Scientist: The target is a putative thioesterase domain protein from bacteria, and the sequence we have may be only one domain of it. The binder is a nanobody, a single antibody domain that touches its target mainly through three loops, CDR1 to CDR3. I count residues straight along each chain, not by an antibody numbering scheme.
Target sequence: MSTESQELEFLSWLQQKIPLLQHMGIQSLAFDRQKLSLRAALAENINDKGTGFGGSMSALGTLSGWALVTLALRQQLGDYDVVIRDSQMHYLAPATADLRCVVEMPAARQWQGFADRLKQKGRARIALQVQVYSAQVLVFSMDANYTALQKTI
Starting nanobody, the first parent sequence: QVQLQESGGGLVQPGGSLRLSCTASESLDSLVSMGWYRQISGKERELVARIFLALNITDYSDSVKGRFTITRDNTKNTVYLQMNSLKRGDTAVYYCNARVSESFKLKDIWGQGTQVTVSS

In silico complex, binder last:
């Protein structure tokens, strides 16, 4: 199964688990072990002025950070519960084109420490930065803290 | 599908040593983890040792810490379990395990099992 097919299957599964996402115009989700990219249509995420809705960008950004941590852990350690703990949003410019969320993996040392603590203690926190672009303009950024937790059976 | 080739078991006296080998049909870099579980007669399969390959984190059961060492050789797609100071309680069938992430779901691949017998 190709990487693109695996990403589409994951996105389809995710939209069934979180029904709101079906209404957010999500077009694609890609993860290459270093960077997660999520694309969404502007048309389904407009405010009363026809530009990008801040609430949509916050939700898509939160989802994007969640997906990066979840998928990276599945490729490196296992399946964990991931929840957002807190975030701070920065609304930087009007979004006038489709939305592209980008989340890069944290620095290797920071990620290694997170993974070691998660394996040893069953829970750990990791900070991420999410950027949302509309065309080539940075329109939104988010500093977010996520918690990963060992699943209870 | 990844396939696993095991070798290295046998009969050994208490205090002796054995080395188990497990070779994957794919690069170790494509796997989440590799390692061994064992099944002592009449008991459920239990973790012995594993290595998480991207992070180089090792995980040992308490009963083998300090006596067993798991290592890897990427050029041979092989992991090794060095078993020292063997005890009668280590007698078991040892199963190589590889875990892969397929369609973002975790899947376990198992070897056929290798008998280790510690007898005096």
């Amino acid at each position: 199964m190709s990487t693109e097919s695996q990403e589409l299957e994951f996105l389809s599964w995710l939209q069934q688990k979180i029904p709101l996402l079906q209404h957010m115009g999500i077009q694609s989700l890609a993860f290459d072990r270093q960077k997660l990219s999520l694309r969404a249509a502007l048309a389904e995420n407009i405010n009363d002025k026809g530009t990008g809705f801040g609430g949509s960008m916050s939700a898509l950004g939160t989802l994007s950070g969640w997906a990066l941590v979840t998928l990276a852990l599945r490729q490196q350690l296992g399946d964990y519960d991931v929840v957002i703990r807190d975030s701070q949003m920065h609304y930087l410019a009007p979004a006038t084109a489709d939305l592209r969320c980008v989340v890069e993996m944290p620095a290797a040392r920071q990620w290694q420490g997170f993974a070691d603590r998660l394996k040893q203690k069953g829970r750990a926190r990791i900070a991420l930065q999410v950027q949302v672009y509309s065309a080539q303009v940075l329109v939104f950024s988010m500093d977010a803290n996520y918690t990963a937790l060992q699943k209870t059976i | 599908q990844v396939q696993l080739q095991e070798s290295g078991g046998g009969l050994v006296q208490p205090g002796g040593s054995l080395r188990l080998s497990c070779t994957a049909s794919e690069s170790l870099d494509s796997l989440v983890s590799m390692g061994w579980y064992r099944q002592i007669s009449g008991k459920e399969r239990e973790l012995v040792a594993r290595i998480f390959l991207a992070l180089n984190i090792t995980d040992y059961s308490d009963s083998v810490k300090g006596r067993f060492t798991i290592t890897r050789d990427n050029t041979k797609n092989t992991v090794y379990l060095q078993m020292n100071s063997l005890k009668r309680g280590d007698t078991a069938v040892y199963y190589c395990n590889a875990r892969v992430s397929e369609s973002f779901k975790l899947k376990d691949i198992w070897g056929q099992g290798t008998q280790v017998t510690v007898s005096s």
Where does the nanobody sit?

Colleague: On a mostly helical face of the target. CDR1 and CDR2 cover target residues Gln75, Gln76 and Leu77 on one helix and Gln112, Ala115 and Lys119 on another. CDR3 reaches target Phe10, Arg74 and the loop at Gly78. All of this, structures and outcomes alike, is what a prediction model expects, not something measured, and real binding may differ.

Scientist: The first round is L55Y, in CDR2. Binder Leu55 lies against target Gln76, Leu77 and Gln112, and its backbone hydrogen-bonds to Gln112. Is the variant a stronger or weaker binder than the parent sequence?

Colleague: Much weaker, by prediction. The model finds no placement it trusts for the variant, so there are no new contacts to read. Tyrosine is larger than leucine and carries a polar hydroxyl, so it may simply not fit where leucine did. Leu55 stays.

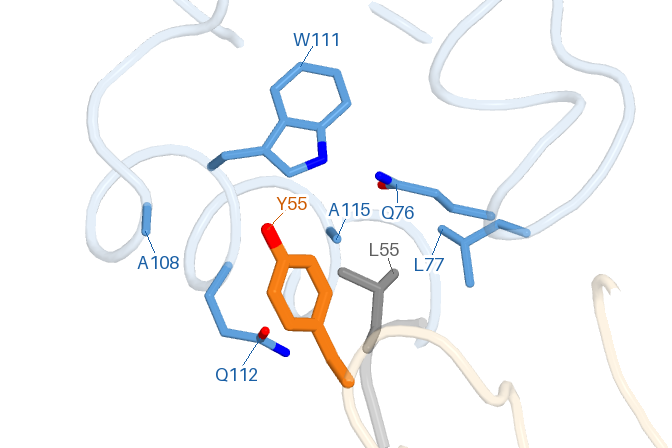
L55Y in close-up, laid onto the earlier design's pose, with the old side chain gray, the new one orange and target residues including Gln76, Leu77 and Gln112 blue. Throughout, dashed lines are the polar contacts of just the one model drawn; the text goes by what most predictions agree on, which may be fewer bonds.

Scientist: Next, R50Y, also in CDR2. Binder Arg50 sits near target Lys119, positive beside positive. Does the swap undermine what the parent sequence already does well?

Colleague: Yes, the prediction is that it undermines it badly. Again the model can't settle on a pose. The contacts don't explain this: removing a like charge might have been expected to help. Arg50 is kept.

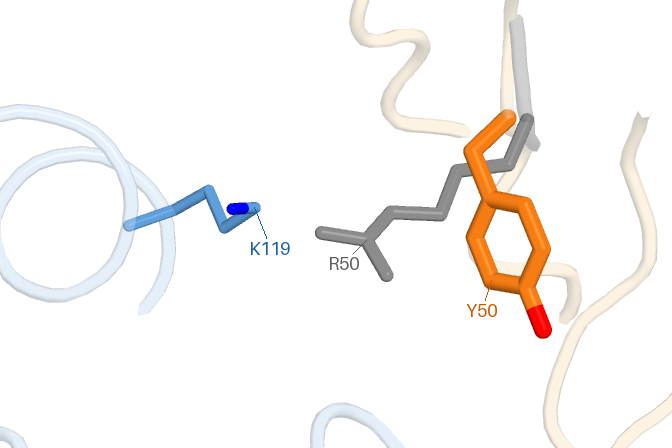
R50Y in close-up, laid onto the earlier design's pose, with target Lys119.

Scientist: Then D59Y. Binder Asp59, in CDR2, touches the same target Lys119 and forms a salt bridge with it. Does replacing it compromise binding?

Colleague: It does, and the predicted loss is large. No reliable pose comes out. Tyrosine has no negative charge to offer a lysine, so the missing salt bridge is a likely reason. Asp59 remains.

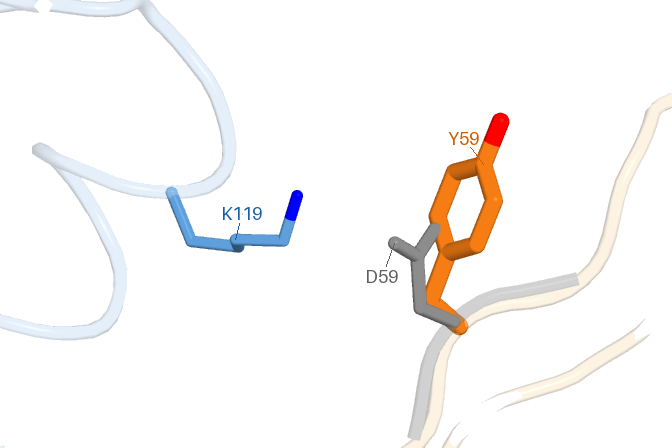
D59Y in close-up, laid onto the earlier design's pose, with target Lys119.

Scientist: The next round is A54S, a small swap in CDR2, where binder Ala54 touches target Gln76. Better, worse or tie?

Colleague: A tie, as modelled. Ser54 still touches Gln76, and neighbouring binder Leu55 picks up a contact with target Ala115, with no clear gain overall. Alanine and serine are both small, which probably explains why either is accepted. The parent sequence is unchanged, so Ala54 stays.

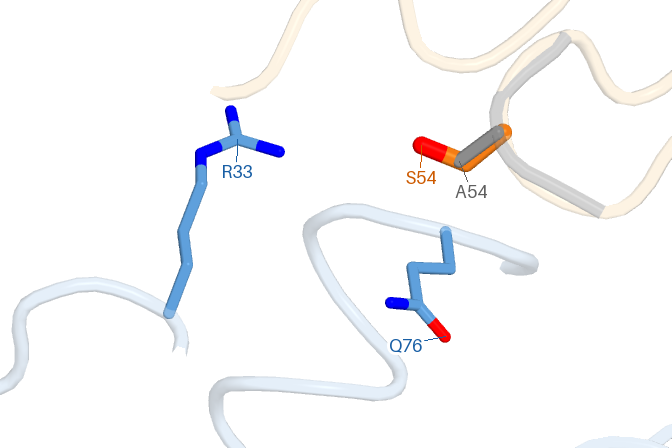
A54S in close-up, with target Arg33 and Gln76.

Scientist: Back to position 50 with R50K. This one keeps the positive charge near target Lys119. Is it stronger or weaker than the parent sequence?

Colleague: Far weaker, according to the prediction, and once more without a dependable pose. So keeping the charge isn't enough, and neither was removing it with tyrosine. The model favors arginine here, but the contacts don't say why. Arg50 stays.

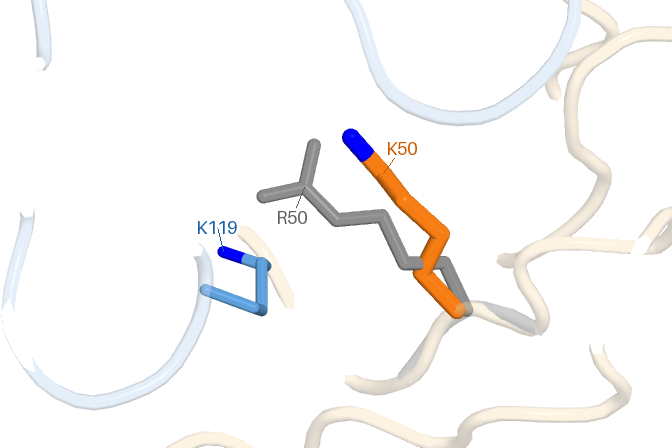
R50K in close-up, laid onto the earlier design's pose, with target Lys119.

Scientist: Now F52M. Binder Phe52, in CDR2, lies against target Leu77 and Lys119. Does methionine undermine that?

Colleague: Severely, in the model's estimate. The pose is lost, so there is nothing to compare contact by contact. Methionine is greasy but flexible and not aromatic, so the flat, rigid ring may be what matters. Phe52 is retained.

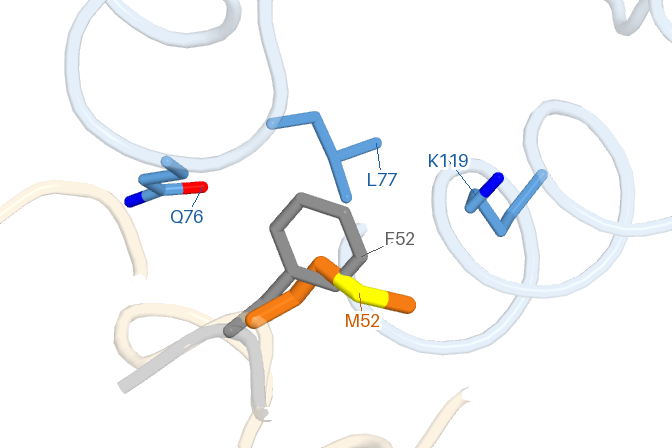
F52M in close-up, laid onto the earlier design's pose, with target Gln76, Leu77 and Lys119.

Scientist: Over to CDR3 with L106I. Binder Leu106 touches target Gly78, in the loop. Does this swap compromise binding?

Colleague: Yes, heavily, on the computed ranking, and the variant has no pose worth trusting. Isoleucine is as greasy as leucine but branches closer to the backbone, so its shape may be the problem. Leu106 stays for now.

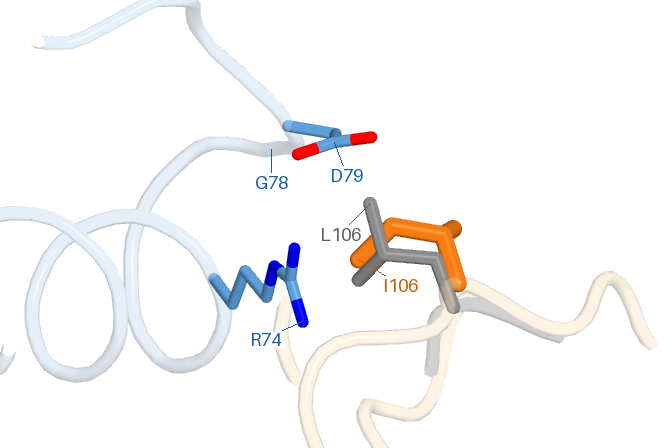
L106I in close-up, laid onto the earlier design's pose, with target Arg74, Gly78 and Asp79.

Scientist: Next is K105F, beside it in CDR3. Binder Lys105 has no steady contact with the target. How would you tag the variant: better, worse or tie?

Colleague: Better, by prediction. Phe105 now lies against target Trp13. An aromatic ring is a more natural partner for tryptophan's large ring system than a charged lysine that was touching nothing, which is a plausible reason for the gain. K105F is carried forward into the parent sequence.

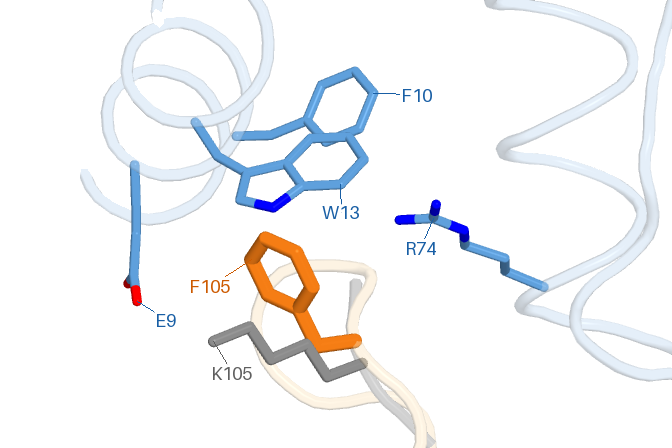
K105F in close-up, with target Glu9, Phe10, Trp13 and Arg74.

Scientist: On that new parent sequence, S101F. Binder Ser101, in CDR3, touches only target Gln75. Is the variant a stronger or weaker binder?

Colleague: Stronger, as predicted. Phe101 reaches target Phe31, Leu71, Arg74 and Gln75. The likely reason is size and greasiness: phenylalanine can cover Phe31 and Leu71, which the small serine didn't touch. S101F joins K105F in the parent sequence.

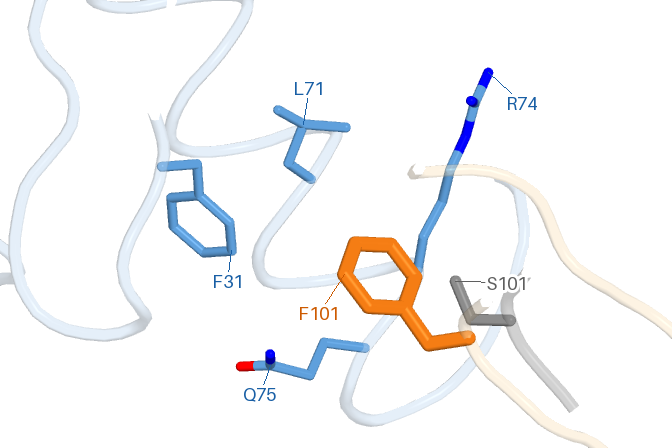
S101F in close-up, with target Phe31, Leu71, Arg74 and Gln75.

Scientist: Then S103N, between those two. Binder Ser103 touches target Gln6. Does asparagine undermine the parent sequence?

Colleague: No, it is expected to keep pace, without pulling ahead. Asn103 touches the same Gln6. Both side chains are polar and fairly small, which probably suits a polar glutamine equally well. Ser103 stays.

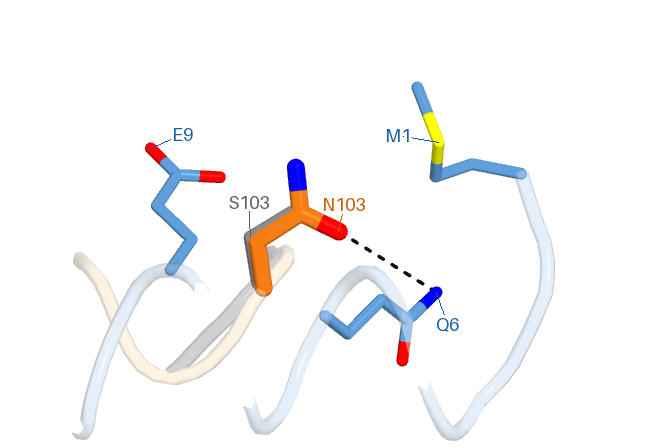
S103N in close-up, with target Met1, Gln6 and Glu9.

Scientist: F104M is next. Binder Phe104, in CDR3, touches target Glu7, Phe10, Phe31 and Leu71, and its backbone hydrogen-bonds to Arg74. Does the swap compromise binding?

Colleague: Yes, the model ranks it worse, though the drop isn't one of the large ones. Met104 keeps Glu7, Phe10, Leu71 and the backbone bond to Arg74, but trades Phe31 for Leu29. Losing an aromatic ring beside target phenylalanines may account for the drop. Phe104 stays.

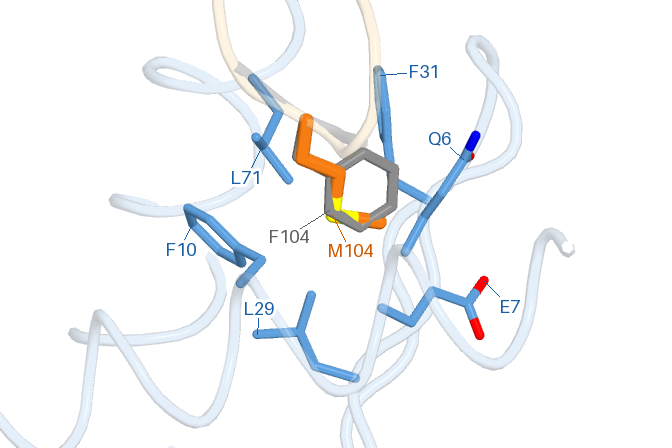
F104M in close-up, with target residues including Glu7, Phe10, Leu29, Phe31 and Leu71.

Scientist: A subtle one in CDR1: V32I. Binder Val32 touches target Gln75, Gln76 and Leu77. Better, worse or tie?

Colleague: Worse, and by a wide predicted margin. Ile32 touches the same three residues, but elsewhere binder Phe101 loses its contact with target Phe31. Isoleucine is slightly bulkier than valine, so it may push the nanobody a little out of place. That's tentative, since the contacts alone don't account for so large a drop. Val32 stays.

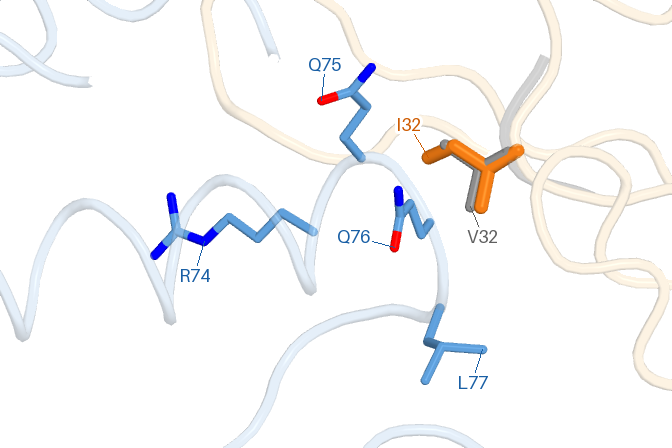
V32I in close-up, with target Arg74, Gln75, Gln76 and Leu77.

Scientist: Position 52 again, this time F52L. Binder Phe52 still lies against target Leu77 and Lys119. Is leucine stronger or weaker there?

Colleague: Much weaker, the model predicts, and it gives no settled pose. Like methionine, leucine is greasy without being aromatic, so the same inference holds: the ring seems to matter. Phe52 stays.

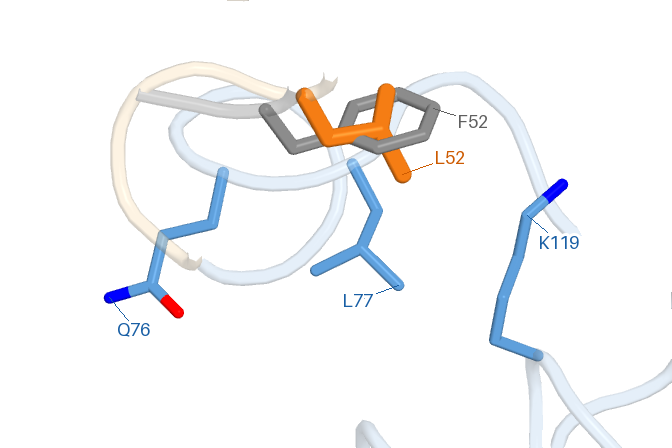
F52L in close-up, with target Gln76, Leu77 and Lys119.

Scientist: And position 106 again, with L106S. Binder Leu106 now touches target Arg74 as well as Gly78. Does a small polar residue undermine that?

Colleague: No, it builds on it, with a large predicted gain. The Ser106 side chain hydrogen-bonds to the backbone of Arg74. Elsewhere, binder Leu55 gains contact with target Ala115, and the backbones of binder Ser103 and Phe105 each gain a hydrogen bond to target Gln6. Serine can make a polar bond that leucine and isoleucine can't, which probably helps. L106S is carried forward.

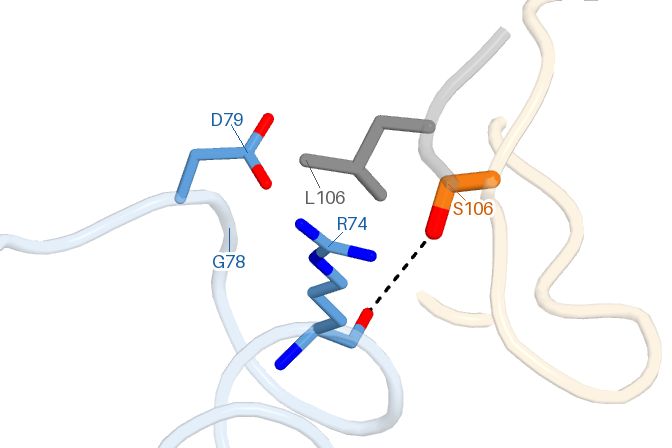
L106S in close-up, with target Arg74, Gly78 and Asp79.

Scientist: With that in the parent sequence, D59Y comes up a second time. Binder Asp59 still holds its salt bridge with target Lys119. Does the swap compromise binding in this setting?

Colleague: It does, again by a large predicted margin. This time there are contacts to read: Tyr59 touches Lys119, but the salt bridge is gone. Binder Arg50 is also no longer close to Lys119, and easing that like-charge pairing brings no rescue. Touching the lysine seems a poor substitute for an opposite charge. Asp59 stays.

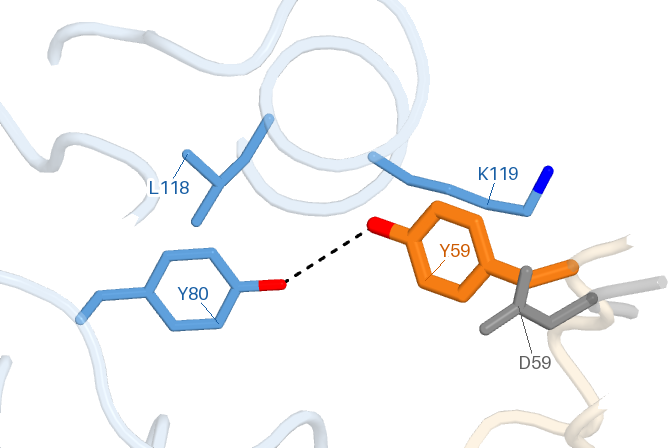
D59Y in close-up on the later parent sequence, with target Tyr80, Leu118 and Lys119.

Scientist: F52L also returns on this parent sequence. Binder Phe52 touches target Leu77 and Lys119, as before. Better, worse or tie?

Colleague: Worse, and far worse by prediction. Leu52 keeps both of those contacts, yet binder Leu55 loses target Ala115. Leucine is smaller and has no ring, so it may support this part of the interface less well, though the listed contacts only hint at that. Phe52 stays.

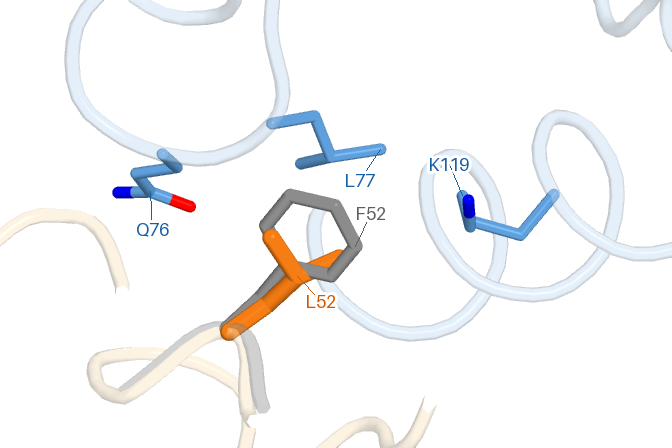
F52L in close-up on the later parent sequence, with target Gln76, Leu77 and Lys119.

Scientist: Now F101V, which revisits a position changed earlier. Binder Phe101 touches target Phe31, Arg74 and Gln75, and its backbone hydrogen-bonds to Arg33. Is valine stronger or weaker?

Colleague: Far weaker, on the model's ranking. Val101 keeps Arg74 and Gln75 but loses Phe31 and the backbone bond to Arg33. Nearby, hydrogen bonds to target Gln6 from binder Glu102 and from the backbones of Ser103 and Phe105 disappear too. Valine is probably too small to fill the space the phenylalanine ring takes up. Phe101 stays.

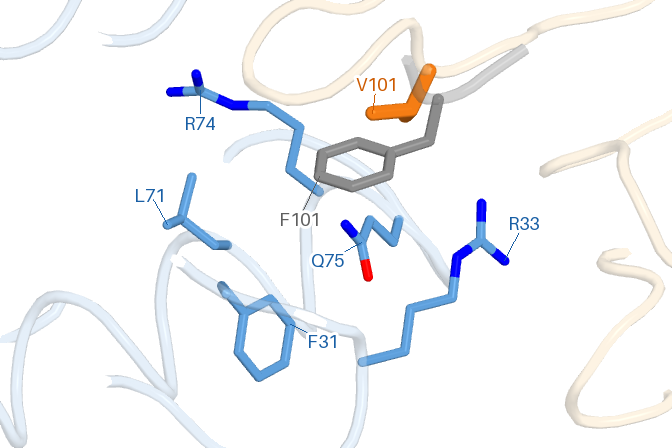
F101V in close-up, with target Phe31, Arg33, Leu71, Arg74 and Gln75.

Scientist: So which design ends up on top?

Colleague: The one carrying K105F, S101F and L106S together, predicted to be far better than the starting nanobody, with an interface the model is confident about. In it, Phe105 touches target Gln6, Glu9 and Phe10 rather than Trp13.
Best design: QVQLQESGGGLVQPGGSLRLSCTASESLDSLVSMGWYRQISGKERELVARIFLALNITDYSDSVKGRFTITRDNTKNTVYLQMNSLKRGDTAVYYCNARVFESFFSKDIWGQGTQVTVSS

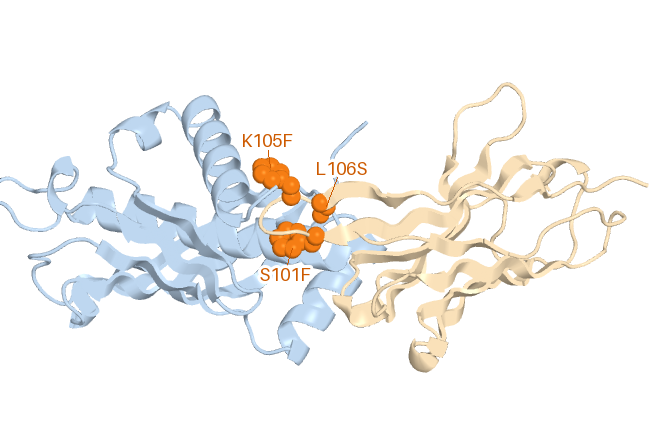
The whole final complex, with the target pale blue, the nanobody pale orange and the side chains that differ from the start shown as orange spheres.

Scientist: What does this target want from a binder, then?

Colleague: Going by the predictions, CDR3 should offer aromatic side chains to the greasy patches around target Phe10, Phe31 and Leu71. Phenylalanine is favored at 101 over serine and valine, and at 104 over methionine. At 105 it beats lysine, the only comparison available. Position 106 favors a small polar serine that can bond to the backbone of target Arg74, and leucine and isoleucine both rank below it.

In CDR2, keep a negative charge at 59 to pair with target Lys119, since tyrosine fails there on both parent sequences. Keep the aromatic ring at 52, where methionine and leucine both fall far behind. Leucine at 55 is favored over the bulkier tyrosine, and in CDR1 valine at 32 is favored over isoleucine, so avoid adding bulk at either. Keep arginine at 50 too, but treat that as an observation without an explanation.

The places with some freedom are 54, where alanine and serine tie, and 103, where serine and asparagine do. Both ties were seen on earlier parent sequences, so they may not carry over exactly to the best design.